# Designing a minibinder against a CBS domain protein

The binder covers a mostly helical surface of a CBS domain-containing protein from Gallionellaceae, where nonpolar patches lie among charged side chains. Every structure and binding outcome here is computed, and none comes from an experiment.

Target: MPTTLKLKSVQSKSLQIPGAESWHVSAKDPAISVMTDFHWHSSVTVSENSTIDAAIDHMKHTGVRCAFVIDGKMSAVIGMITAYDISGEKPLQHMRLTGTPRADILVKDIMQKISDWHVANLEDIEKATVGDVLKVFTDTGVTHVPVMQTTGSNEQRLRGLLSFAKVKRLLVA

Starting 81-residue binder: SEEERREFVRRLRRMGTRRVRRAGRAYRRGRITAEEFEERLEEVKRRIRRLARENGINQEDLNSVYRDVVDVYLDFVFDGY

Predicted structure:
Amino acid sequence: MPTTLKLKSVQSKSLQIPGAESWHVSAKDPAISVMTDFHWHSSVTVSENSTIDAAIDHMKHTGVRCAFVIDGKMSAVIGMITAYDISGEKPLQHMRLTGTPRADILVKDIMQKISDWHVANLEDIEKATVGDVLKVFTDTGVTHVPVMQTTGSNEQRLRGLLSFAKVKRLLVA
Amino acid sequence: SEEERREFVRRLRRMGTRRVRRAGRAYRRGRITAEEFEERLEEVKRRIRRLARENGINQEDLNSVYRDVVDVYLDFVFDGY
Repeated sequence: MPTTLKLKSVQSKSLQIPGAESWHVSAKDPAISVMTDFHWHSSVTVSENSTIDAAIDHMKHTGVRCAFVIDGKMSAVIGMITAYDISGEKPLQHMRLTGTPRADILVKDIMQKISDWHVANLEDIEKATVGDVLKVFTDTGVTHVPVMQTTGSNEQRLRGLLSFAKVKRLLVA
Repeated sequence: SEEERREFVRRLRRMGTRRVRRAGRAYRRGRITAEEFEERLEEVKRRIRRLARENGINQEDLNSVYRDVVDVYLDFVFDGY
């Protein structure tokens, strides 16, 4: 018989604020400390055929500003889409080019295709600092950098993600 | 000159982020709706685009300004990475 979980009341009227400085980094800390590591965490995905309004709602619900785009057969990552893509100039540019109403724009219409990605190698991230990562963001204006790992069979695997918003949040403390 | 261009880009960024932050505070206080806040973001983007075009701002600098302006907007509407 499985154990039934029983809840109990808190016996105090107040609690000590949980203290943790582990959410803070400095520019000299290893870059790996600010990478979202997909070895330990699931990535958030959206279908290429979702509308951008549905995609942004999903990203809000899951707490991410970047989702990986999977093909219509749900078999492979073919791109990524960010909240910045959706809230930036791409939807307007697409409407002007195609006449498509905003509500009908699909993720595949404005996503960052995998062939257009500029990525970091895990080996380089393992040698870099948070400051190096911040410099990439400040110099380029990109919002997210995928991190790739080459396996023993020379296959590239999506290993992690660097986020401008995450780095800034962790440095602010 | 390049120095004048960098200063103008800084001014665009400051103007854009300040305007969006003001609208975001109004949204958080319930004085405008989410739809109205999005409309204000679009107004700021239009103004930046016009000023960038008029002053010959390259696409890389423009993208950087848009990223920072949209980043302020996103901080009001959801948190995430």

Replaced residues are always the binder's, and the partners they contact are the target's. The starting design is the first running best.

## The third helix and the tail

The first variant is E42T+D71P. E42 grazes S87, while D71 forms salt bridges with R65 and K168 and hydrogen-bonds to Y84. With these replacements, affinity will probably decrease. T42 has no steady partner, and P71 only packs against Y84. Proline removes the charge and may also distort the helix.

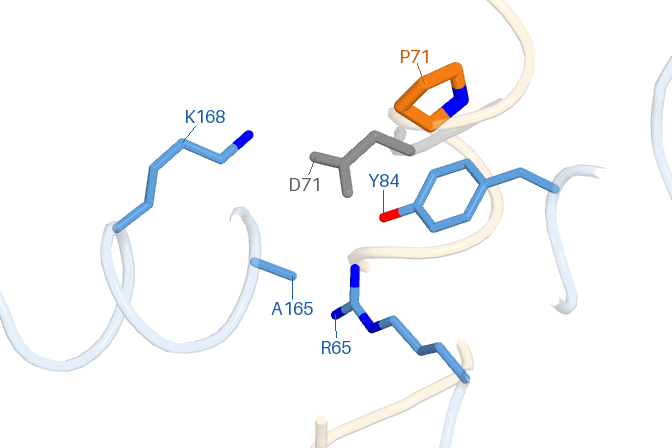
D71P beside target R65, Y84 and K168, with the old side chain gray, the new one orange and the target blue. Here and below, any dashes link polar atoms that lie close in one sampled model; the text goes by what most predictions agree on, which may be fewer bonds.

F78L changes a tail residue resting on I56, K60, R65 and A83. Predicted binding afterward is about the same, and the running best stands. L78 settles against M59, K60 and V64, suggesting that this patch accepts nonpolar side chains without needing a ring.

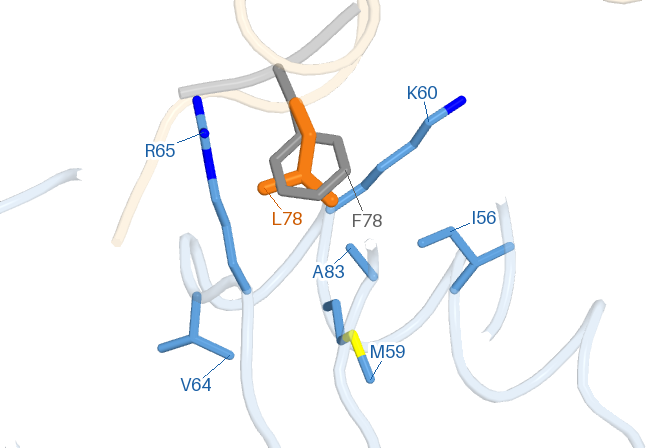
F78L among target I56, M59, K60, V64, R65 and A83.

D68E+D79E lengthens two acids, D68 brushing F164 and D79 brushing G63 and R169. The modelled complex is less tight than the running best. Neither glutamate finds a lasting partner, though such marginal contacts hardly explain the drop.

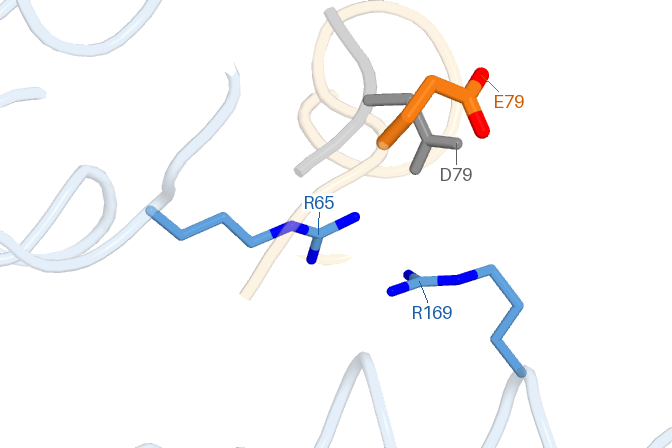
D79E near target R65 and R169.

## Around the target's Y84 and E89

Next comes K45L+R67L. K45 hydrogen-bonds to the backbone of S87 and G88. R67 lies against Y84, G141, T143 and F164 and bonds to the backbone of F137 and V142. Under this pair, predicted affinity goes down sharply. L45 just reaches S87, and L67 keeps only Y84. Leucine side chains cannot hydrogen-bond, which may matter at either position.

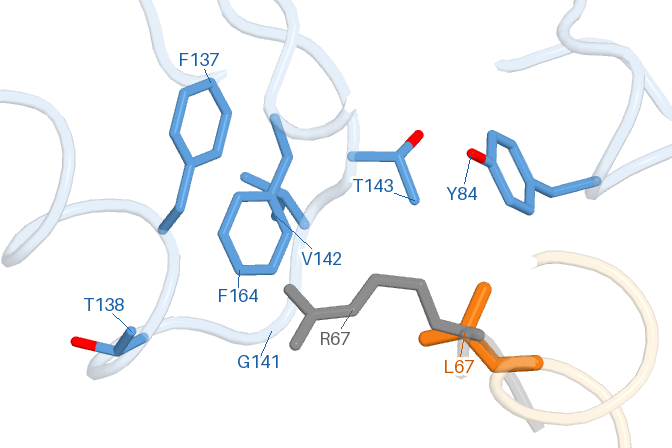
R67L with target Y84, F137, V142, T143 and F164.

R67N changes that same arginine alone. It likely disfavors complex formation. N67 only skims Y84, G141 and T143, so asparagine seems too short for the backbone bonds and too polar to compensate by packing.

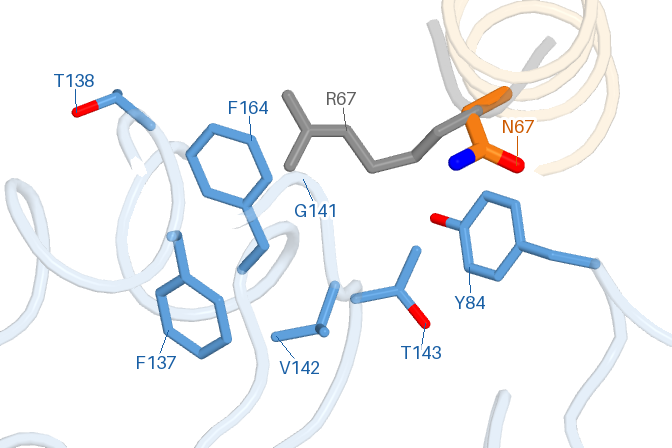
R67N with target Y84, G141, V142 and T143.

D71Y+D79K replaces the acid bridging R65 and K168 and the one lightly touching R169. Affinity will probably fall. Y71 packs against Y84 and T143, and K79 bonds to R169 through the backbone. Removing two negative charges beside basic target residues is a plausible cause.

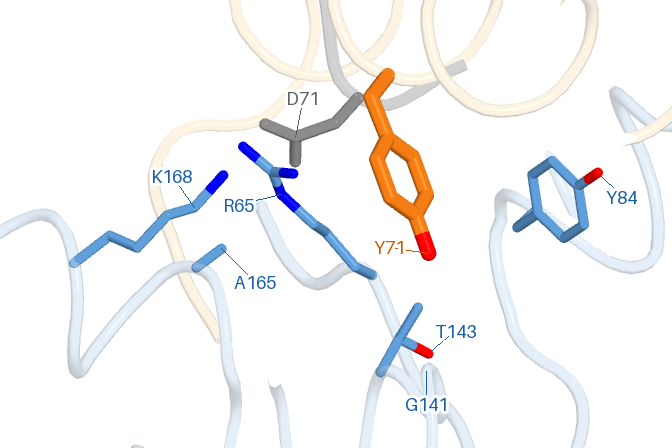
D71Y with target R65, Y84, T143 and K168.

In R49Y+Y66H, both old residues meet E89: R49 through a salt bridge, despite the like charge of nearby R96, and Y66 through packing. Predicted binding is much weaker. H66 packs against E89 and hydrogen-bonds to it, but Y49 merely grazes R96. The new bond may be poor compensation for the lost charge pair.

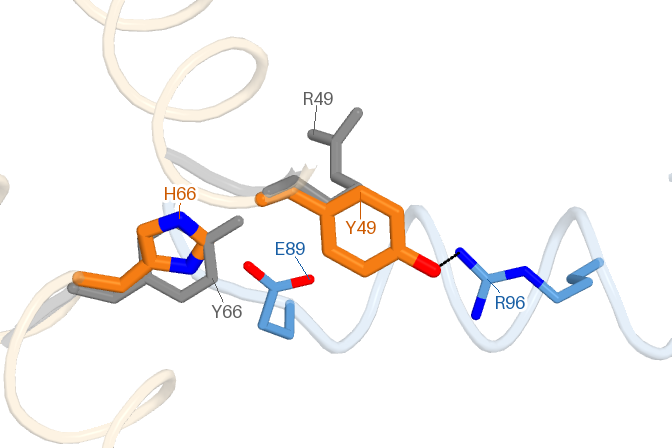
R49Y+Y66H near target E89 and R96, with the old binder overlaid on the new pose.

E38R+Y66L changes E38, in faint contact with R102, and again the tyrosine on E89. This complex is predicted to hold together more tightly, and it becomes the running best. L66 still packs against E89, while R38 sits near the like-charged R102. Elsewhere, binder Y27 and V77 engage target K60, and binder D71 loses its bonds to R65 and Y84. These mixed changes do not clearly explain the gain.

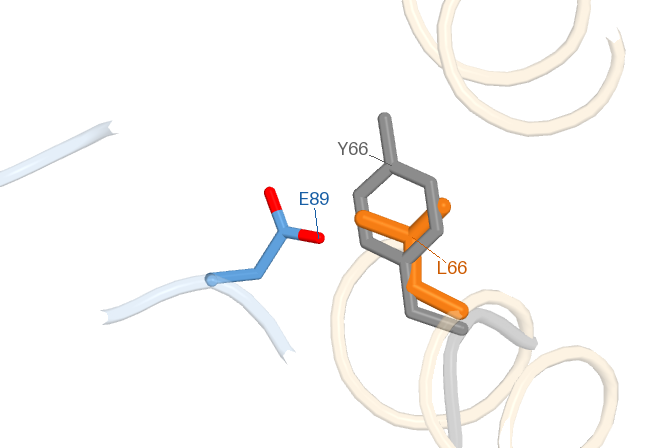
Y66L against target E89, with the old binder overlaid on the new pose.

On that background comes R67L+D75N. R67 now touches Y84 and G141, bonding to the latter's backbone, and D75 forms a salt bridge with R65. Computed affinity goes up, and both replacements carry forward. L67 packs against Y84 and T143, N75 hydrogen-bonds to R65, and binder D71 regains its bonds to R65 and Y84.

Neither replacement is isolated. Still, leucine at 67 can evidently work, so the earlier K45L+R67L loss may reflect K45L, or the wider contacts R67 had then.

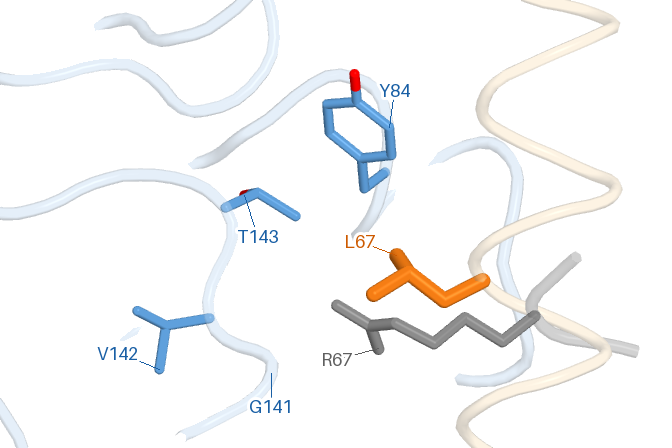
R67L with target Y84, G141, V142 and T143.

## The face around the target's R65 and K60

L67Q+L74Y replaces the leucine on Y84 and T143 and the one nestled against R65, A83 and Y84. The pair likely disfavors complex formation strongly. No reliable binding arrangement emerges, so the new contacts are unknown. Glutamine may weaken the nonpolar packing, or tyrosine may be too bulky.

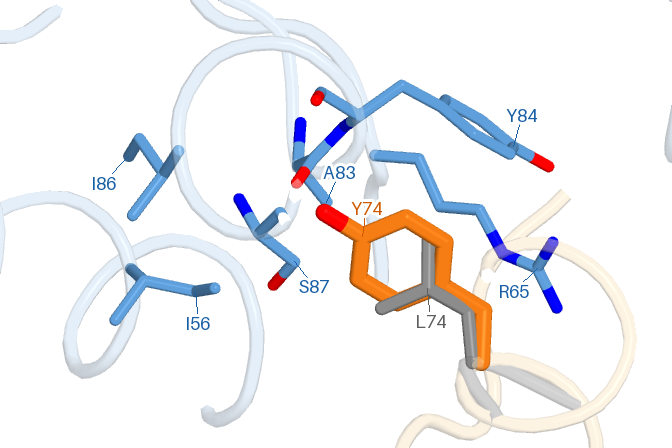
L74Y near target R65, A83 and Y84, with the variant overlaid on the earlier design's pose.

Next is F78K+D79V. F78 now covers I56, M59, K60, V64, R65 and A83, while D79 brushes R169. Affinity will probably decrease a great deal. K78 makes no stable contact, V79 moves against V64 and R65, and binder Y81 leaves A165, K166 and R169. Since leucine was tolerated at 78, a positive charge on this nonpolar patch flanked by basic residues is a reasonable suspect.

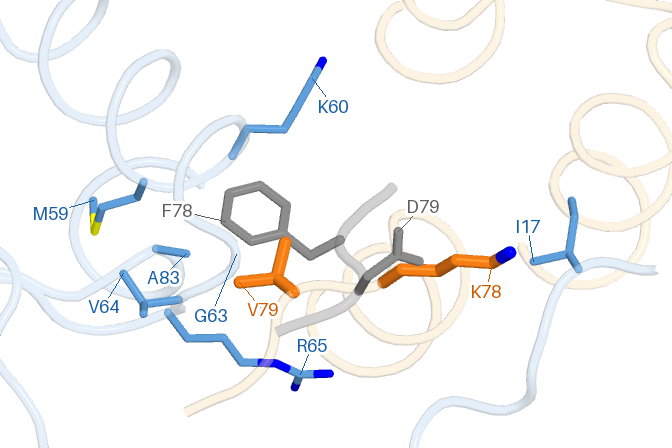
F78K+D79V with target M59, K60, V64, R65 and A83.

D71Y now comes alone, replacing the aspartate bonded to R65, K168 and Y84. Predicted binding is far weaker. Y71 packs against Y84 and A165 but forms no salt bridges. Together with the earlier proline and tyrosine variants, this suggests that packing cannot substitute for the acid here.

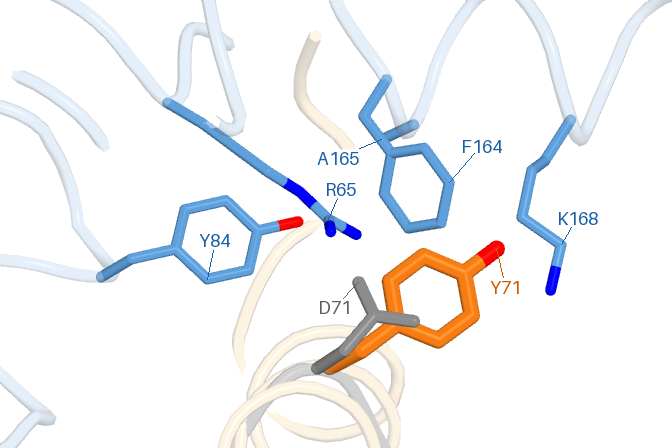
D71Y with target R65, Y84, A165 and K168.

V77L enlarges a residue at the end of the third helix that just reaches K60. The modelled complex is tighter, making this the running best. L77 touches I56 and K60 only lightly, and binder R38 now packs against target R102. The contacts explain little, though leucine's greater helix propensity could help.

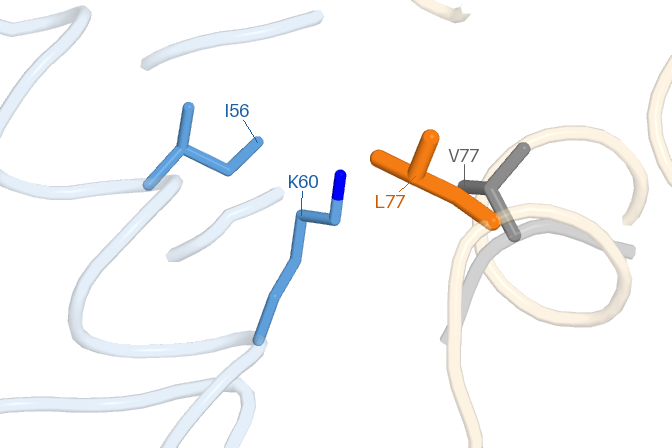
V77L near target I56 and K60.

## The edges of the interface

R28K+R53E changes residues in the first and second helices, neither with a steady target partner. Predicted affinity roughly holds steady, and the running best stays. Both new side chains also remain unengaged, presumably why even a charge reversal matters little.

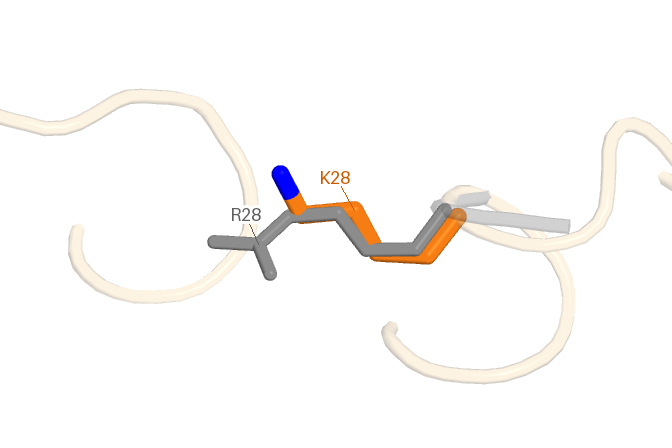
R28K, with no target residue close enough to be drawn.

In K45L+E60K, K45 starts out bonded to the backbone of S87 and G88 and salt-bridged to E89, while binder E60 has no regular contact. The pair likely disfavors complex formation. L45 only skims S87, and the binder's new K60 grazes T138 and D139. Both variants containing K45L lose ground, pointing to the lysine's polar bonds, although neither tests it alone.

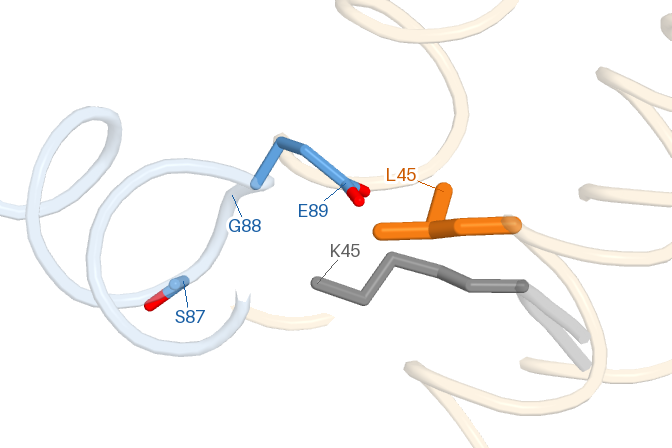
K45L with target S87, G88 and E89.

## The whole interface

The overall best carries E38R+Y66L+R67L+D75N+V77L. It is predicted to bind far better than the start, with a confidently modelled interface.

Final binder: SEEERREFVRRLRRMGTRRVRRAGRAYRRGRITAEEFRERLEEVKRRIRRLARENGINQEDLNSVLLDVVDVYLNFLFDGY

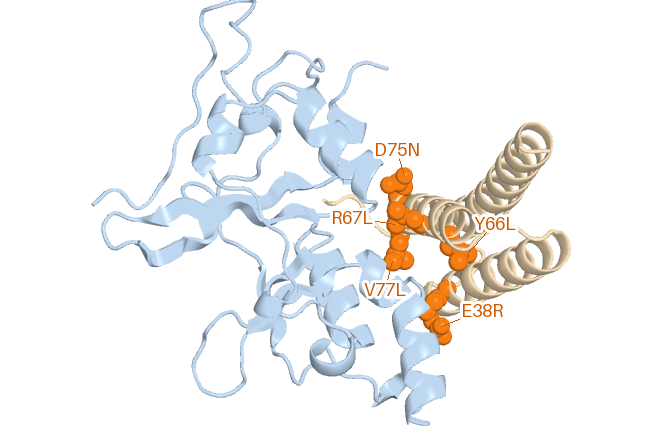
The final complex, with the target pale blue, the binder pale orange and side chains that differ from the start as orange spheres.

The predictions favor a third helix that lays nonpolar side chains (L67, V70 and L74) around target Y84, with binder D71 pairing with target R65 and K168. At binder position 75, neutral asparagine can serve as a partner for R65. Position 78 suits phenylalanine or leucine against target M59, K60 and V64, and position 77 does better with leucine than valine.

Target E89 appears to want positive partners at binder 45 and 49, with L66 packed alongside. Binder Y81 rests on target A165, K166 and R169, but its role is untested.

The clearest things to avoid, by these predictions, are tyrosine at binder 71 and asparagine at 67. Paired replacements also caution against proline at 71, glutamine at 67, tyrosine at 74, lysine at 78 and losing the positive charge at 45 or 49.